Side-chain requirements of a nanobody interface on a bacterial SRPBCC protein

The target was a bacterial SRPBCC family protein, possibly a single domain of it.

Target sequence: MATIRSHARVHRNADDVWKVIGDPTRIVQWFPGVTAVTVEDNIRTLTLAAGLPVFEEIVTLDNRMRRFQYRITGPLPVKYHLGTMDVIEDGEPGCLLMYSTEISPDPMAFVLDGVISEGIENLARMLNDHTEDER

Starting nanobody sequence: QVQLQESGGGLVQAGGSLRLSCAASGSVSSNDIMGWYRQAPGKQRELVAVIFFVWTKIADSVKGRFTISRDNAKNTVYLQMDSLRPEDTAVYYCNADVLDPEDYDYWGQGTQVTVSS

Predicted starting complex, target first:
Amino acid sequence: MATIRSHARVHRNADDVWKVIGDPTRIVQWFPGVTAVTVEDNIRTLTLAAGLPVFEEIVTLDNRMRRFQYRITGPLPVKYHLGTMDVIEDGEPGCLLMYSTEISPDPMAFVLDGVISEGIENLARMLNDHTEDER
Amino acid sequence: QVQLQESGGGLVQAGGSLRLSCAASGSVSSNDIMGWYRQAPGKQRELVAVIFFVWTKIADSVKGRFTISRDNAKNTVYLQMDSLRPEDTAVYYCNADVLDPEDYDYWGQGTQVTVSS
């Protein structure tokens, strides 16, 4: 069991940032390797490059706390997974993006640490410099 | 069951290159996590590189010098080691983490890499 965490500072209002983070379908815009996404009820289905599907359950989507949690239900080789994204107010305008994952086994944690770190950097860059779909 | 067979280790001078191979047999899916660990004498085993599907990760200590790749047709994972240093001297182990049936964690016998100054 491993805990991995990445963070980034965004120089925008937390509510505006949450419009992106709190929308489960927006992951295709910033997470490396995701080429398509659908959401039905509390199930998010991702398509990765080369066509690999990933099924996820939305566990928490709390607009008051600005917290989004999800778990991978298959077919990725995880024994346990809980992903957490938080948007935390930090000045005006300003917020801290936190992206943490509880995950097993350790090799999967190791590879996802790199992918998550790249994803949070893409997301912060998009939010600080450019926003394509919010305008 | 899964059997992993490493090859490609040996003695090399600093600055040299080696390519390790890990051939997998048995019930290994192309979607399973495979990777390389190493253990130097008197040290803990450490993760060196992992490959899963299209994603790879290389440990910071060897980033820029080591590369991991996979040939799915041969069910074989490679560790390309360039610009070798004496501190890379270790036994290198191949690992596969196969989730079905759950909790199986397979290791090869290890291959010695020795980097002389």

The site was largely hydrophobic. It comprised a helical stretch of the target from D106 to V115, the neighbouring P105, the segment from P75 to K79, and a patch around L48, A49, A50 and L52. Residues are numbered sequentially along each chain, without an antibody numbering scheme. All structures and effects on binding were computed, from a prediction model's assessment of the interface, and none was measured. Each step was compared with the best design up to that point, termed the reference.

Step 1. Following mutation of K to R at position 57 (CDR2) and D to S at position 97 (CDR3), the nanobody was predicted to bind more strongly. R57 kept the lysine's salt bridge to target D113 and its packing against F110, V111 and G114, and added a hydrogen bond to the F110 backbone. S97 gave up contact with target P105 and only grazed P77. Arginine's ability to donate several hydrogen bonds may have helped, although neither mutation was tested alone. Both entered the reference.

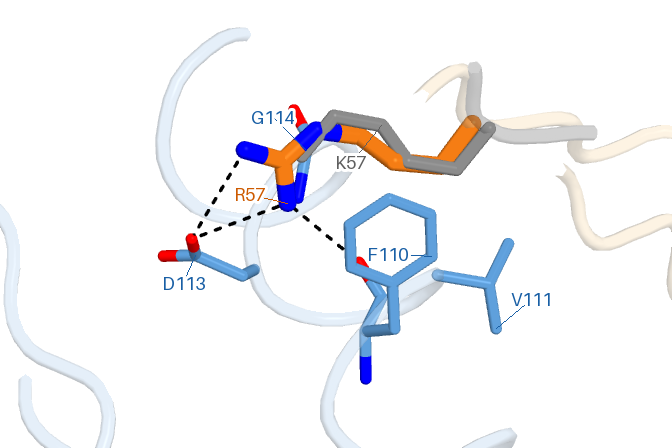
K to R at position 57 beside target F110, V111, D113 and G114, with the old side chain gray, the new one orange and the target's residues blue. The close-ups each come from a single predicted structure, whose polar contacts are dashed; the description keeps to bonds found in a majority of the models.

Step 2. In the presence of F to L at position 52 (CDR2), predicted binding appeared unaffected. Leucine lay against target L76, P77 and M108, as phenylalanine had, suggesting that this hydrophobic surface did not require an aromatic ring. The reference kept F52.

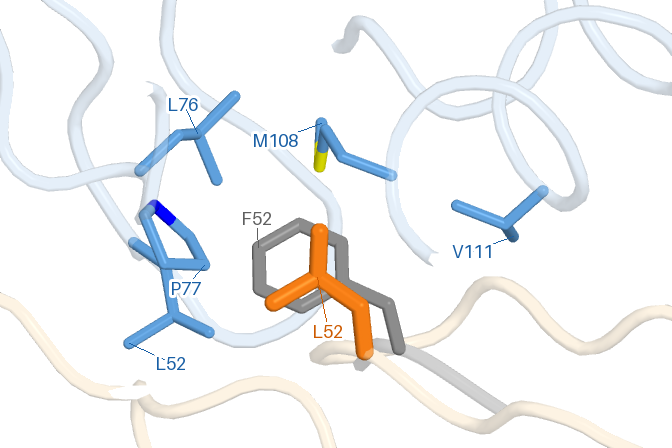
F to L at position 52, with target L76, P77 and M108.

Step 3. The calculations indicated that R to M at position 57 disfavored complex formation. The variant could not be placed reliably on the target. Methionine is long and flexible, but probably could not substitute because it lacks both a charge for target D113 and a donor for the F110 backbone. R57 was retained.

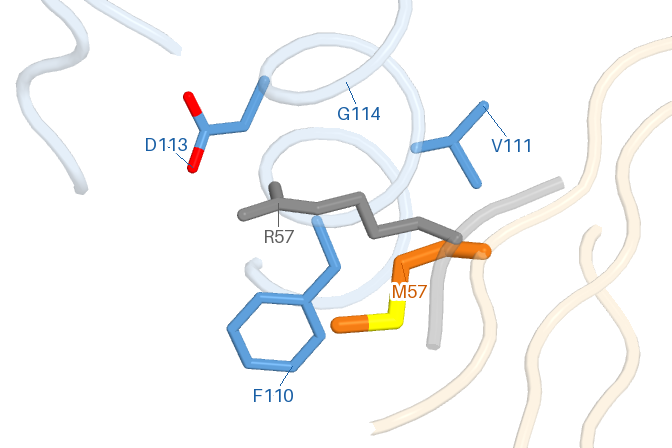
R to M at position 57, near target F110 and D113.

Step 4. Following R to V at position 57 and S to F at position 97, the modelled complex was far less stable, and the pair was discarded. No dependable binding mode emerged. Valine removed the arginine's polar interactions, while phenylalanine added bulk where serine had hardly met target P77; either could have contributed.

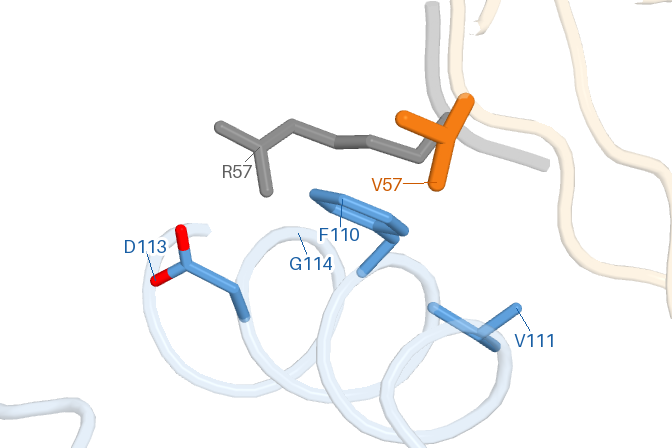
R to V at position 57, with target F110, V111, D113 and G114.

Step 5. Predicted binding, given F to M at position 53 and W to S at position 55, dropped sharply. In the reference, these CDR2 aromatics covered target L48, A49, A50 and L52 (F53) and F31, L48, L112 and V115 (W55). The variant's placement was uncertain, plausibly because so much nonpolar contact was lost at once. Neither mutation was kept.

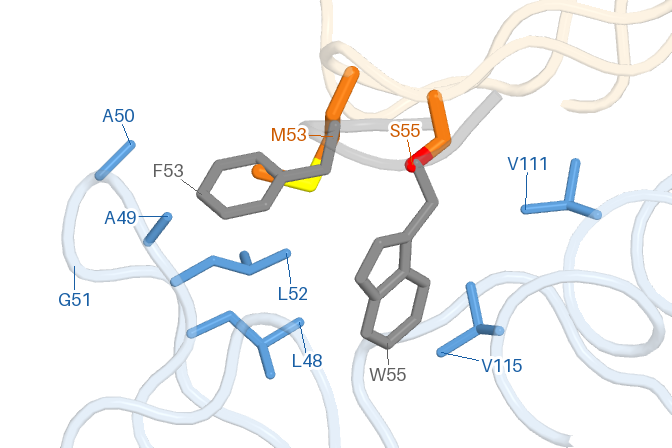
F to M at position 53 and W to S at position 55, with target L48, A49, A50, L52 and V115.

Step 6. Following F to G at position 52, the nanobody was expected to bind much more weakly, and F52 stayed. The model found no convincing arrangement of the complex. Glycine left no side chain to cover target L76, P77 and M108, and may also have loosened the loop. Since leucine had been tolerated, hydrophobic bulk seemed to be the requirement.

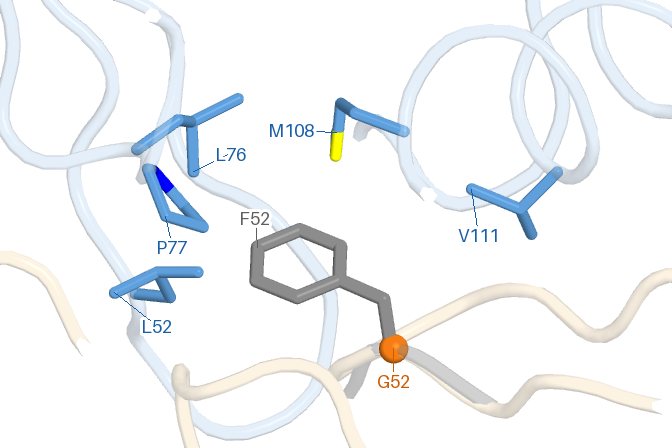
F to G at position 52, overlaid on the reference pose, with target L76, P77 and M108.

Step 7. In the presence of R to W at position 57, computed binding appeared greatly diminished. The nanobody's orientation was left unresolved. Tryptophan offers a large surface and a hydrogen-bond donor, but it is rigid and uncharged, and presumably could not replace the pairing with target D113. The reference was unchanged.

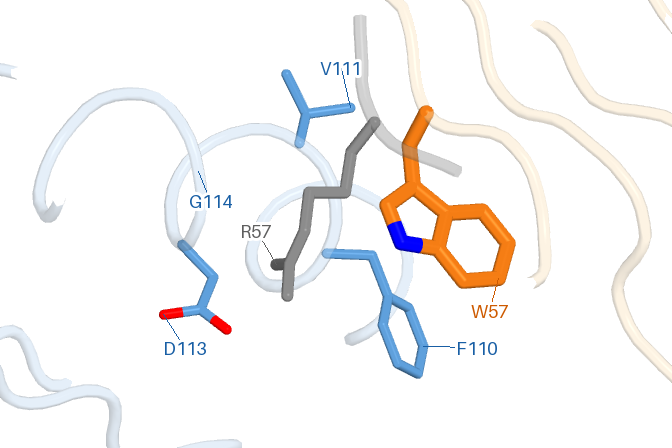
R to W at position 57, beside target F110, D113 and G114.

Step 8. The calculations indicated that I to L at position 33 (CDR1), together with R to L at position 57, strongly disfavored complex formation. I33 had rested on target P77, P107 and M108, but the variant gave no trustworthy geometry for comparison. Because losing R57 was already known to be costly, little could be inferred about leucine at position 33. Both mutations were dropped.

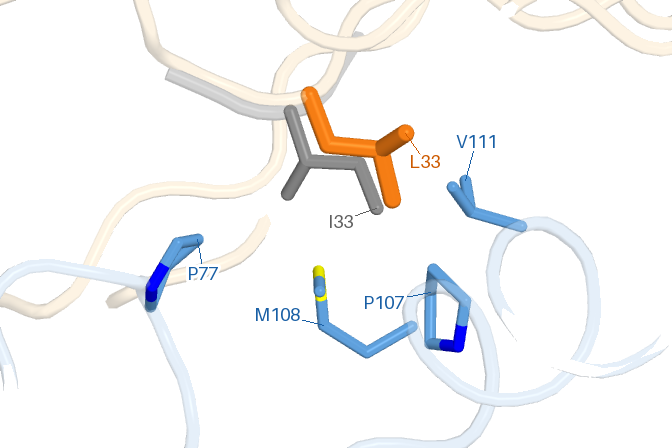
I to L at position 33, with target P77, P107 and M108.

Step 9. Following D to V at position 103 (CDR3), the complex was predicted to be more stable. The aspartate had only brushed target K79, whereas valine packed against P77, V78 and K79. Binder D105 gained a salt bridge to K79, and framework Y37 reached target P107, although W55 lost a hydrogen bond to the target P32 backbone. Valine apparently suited this mostly nonpolar segment, with D105 supplying the partner for the lysine. V103 joined the reference.

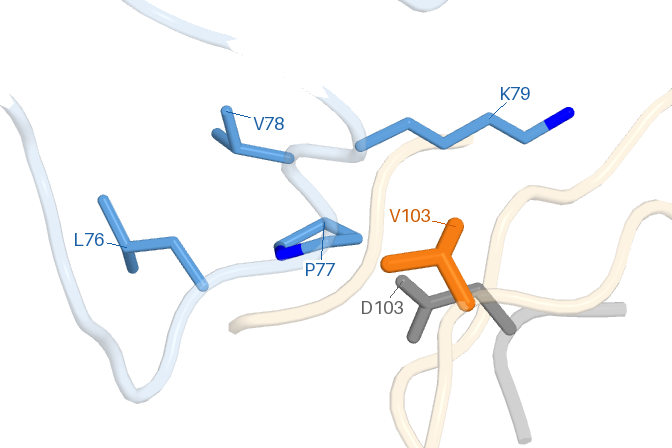
D to V at position 103, alongside target P77, V78 and K79.

Step 10. Computed binding, given L to D at position 99 (CDR3), fell. Leucine had lain against target P75 and L76, while aspartate made only marginal contact with L76 and P77. A short, charged side chain was probably a poor match for this nonpolar loop, and L99 was retained.

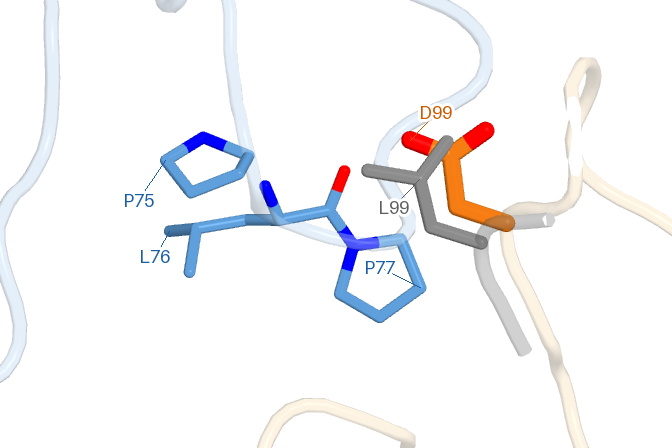
L to D at position 99, with target P75, L76 and P77.

Step 11. Following L to I at position 99 and D to K at position 105, the nanobody was predicted to bind more weakly. I99 shifted to target P77, V78 and P105, and binder V103 lost contact with P77 and V78. K105 had no steady partner, and the salt bridge to target K79 disappeared. Either the charge reversal or the repacking of CDR3 could have been responsible. The pair was not adopted.

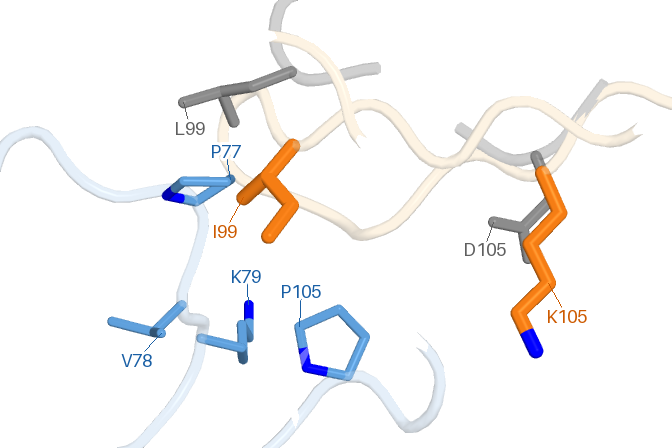
L to I at position 99 and D to K at position 105, with the reference overlaid on the variant's pose near target P77, V78, K79 and P105.

Step 12. In the presence of W to M at position 55 and S to M at position 97, modelled binding appeared diminished. M55 kept target V115 but exchanged L48 for V111. M97 reached target P105 and P107, while binder Y37 and V50 lost P107, and the salt bridge to K79 was also lost. The larger residue at 97 may have displaced its neighbours, but its effect could not be separated from removal of the tryptophan. Neither was carried forward.

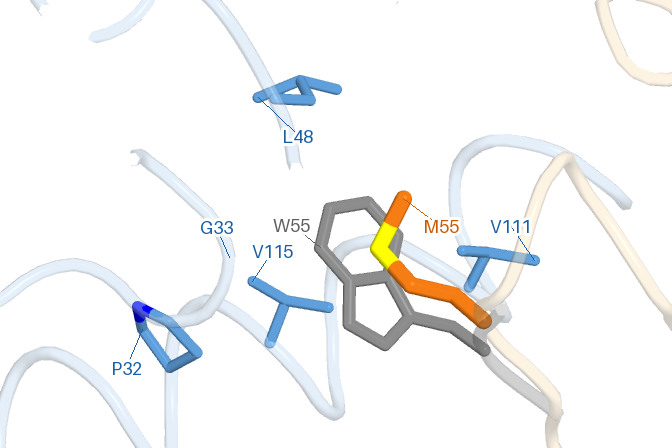
W to M at position 55, with target L48, V111 and V115.

Step 13. The calculations indicated that N to V at position 31 (CDR1) was neutral toward complex formation. Both side chains contacted target L52, and making that contact more hydrophobic brought no evident benefit. The reference kept N31.

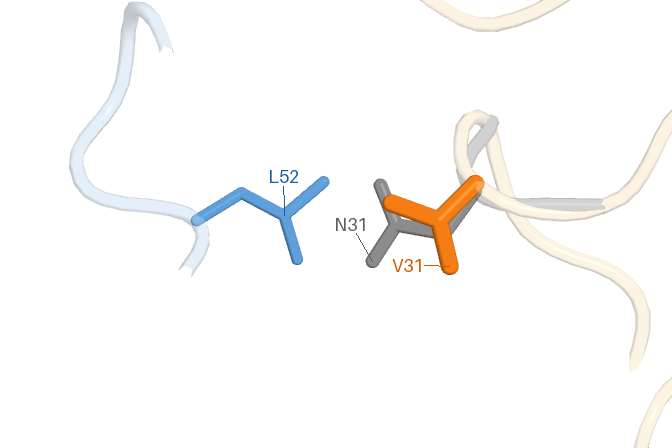
N to V at position 31, next to target L52.

Step 14. Following D to S at position 32 (CDR1) and W to F at position 55, the predicted complex was about equally stable. Position 32 remained at the fringe of target P77. F55 only skimmed target L48 and V111, where tryptophan had packed against L48 and V115, but binder N31 gained a hydrogen bond to the target P75 backbone. A smaller aromatic thus seemed tolerable, at least alongside S32. The reference stood.

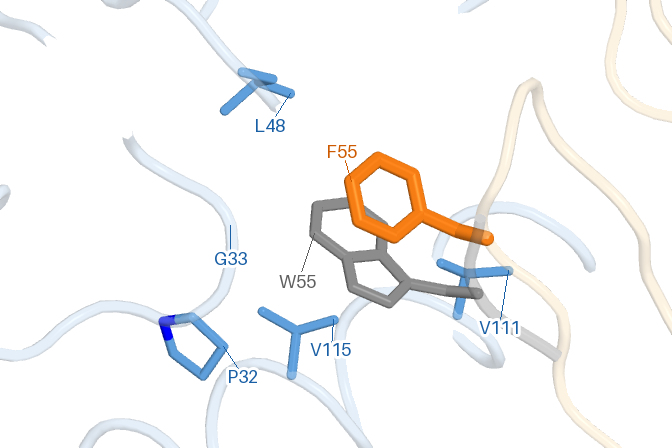
W to F at position 55, with target L48, V111 and V115.

Step 15. Predicted binding, given R to L at position 57 and I to F at position 58 (CDR2), dropped steeply. I58 had scarcely reached target F110, and the variant's docking was too uncertain to show whether phenylalanine came closer. The result was consistent with earlier losses of the charge facing target D113, and both mutations were rejected.

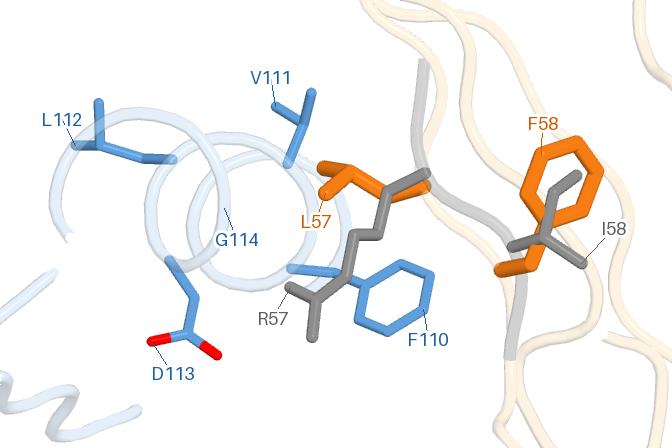
R to L at position 57 and I to F at position 58, overlaid on the reference pose, with target F110 and D113.

Step 16. Following N to T at position 31 and I to V at position 33, the nanobody was expected to bind more strongly. T31 still met target L52, and V33 still met P77, P107 and M108, while R57 regained packing against D113. These nearly unchanged contacts did not explain the gain, nor could it be assigned to one mutation. Both were added to the reference.

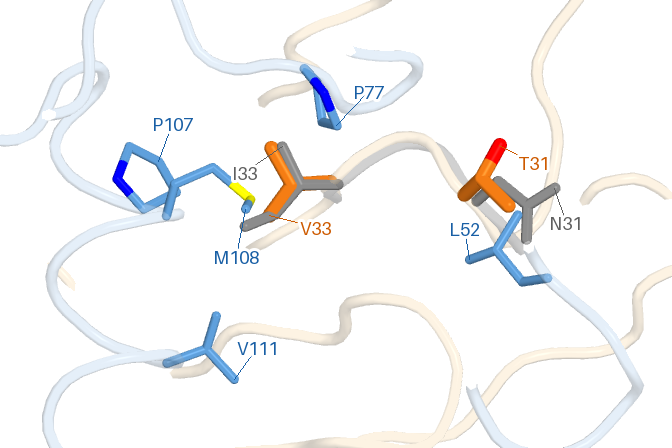
N to T at position 31 and I to V at position 33, with target L52, P77, P107 and M108.

Step 17. In the presence of F to Y at position 52 and R to S at position 57, computed binding appeared greatly diminished. Y52 preserved the contacts with target L76, P77, M108 and V111. S57 hydrogen-bonded to the backbone of target F110 and G114 but had no salt bridge to D113, and binder Y37 and V50 lost target P107. Backbone hydrogen bonds seemed unable to replace the charge, although a cost from tyrosine could not be excluded. The pair was set aside.

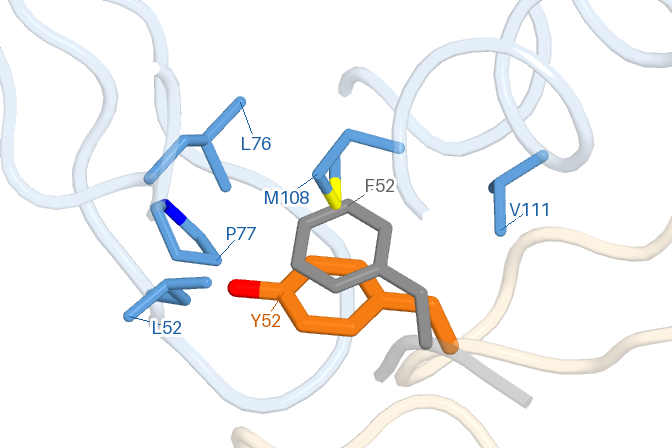
F to Y at position 52, with target L76, P77, M108 and V111.

The best design was that of step 16, which differed from the start by T31, V33, R57, S97 and V103. It was predicted to bind far better than the starting nanobody, through a confidently modelled interface.

Final sequence: QVQLQESGGGLVQAGGSLRLSCAASGSVSSTDVMGWYRQAPGKQRELVAVIFFVWTRIADSVKGRFTISRDNAKNTVYLQMDSLRPEDTAVYYCNASVLDPEVYDYWGQGTQVTVSS

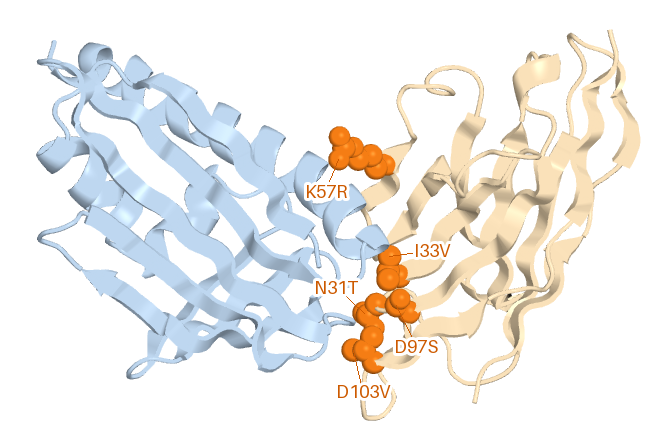
The final complex, with the target pale blue, the binder pale orange and the side chains that differ from the start as orange spheres.

Overall, the predictions favored a hydrophobic interface with two salt bridges. The clearest preference was for a long, positively charged side chain at binder position 57, where arginine paired with target D113 and bonded to the F110 backbone. Every variant with an uncharged residue there fared worse. The second bridge joined binder D105 to target K79, although its contribution was never isolated.

Between these, the predictions favored a bulky hydrophobe (F or L) at position 52 against target L76, P77 and M108, leucine at 99 against P75 and L76, and valine at 103 against P77, V78 and K79. The best design also had aromatics at 53 and 55 over the target L48 patch and V115, compact residues at 31, 33 and 97, and Y37, L47 and V50 against target P107 and F110, but these were varied only in combination, if at all, apart from a neutral valine at 31. The predictions argued against losing the charge at 57, glycine at 52 and aspartate at 99 or 103, and more tentatively against non-aromatic residues at 55, bulky residues at 97 and lysine at 105.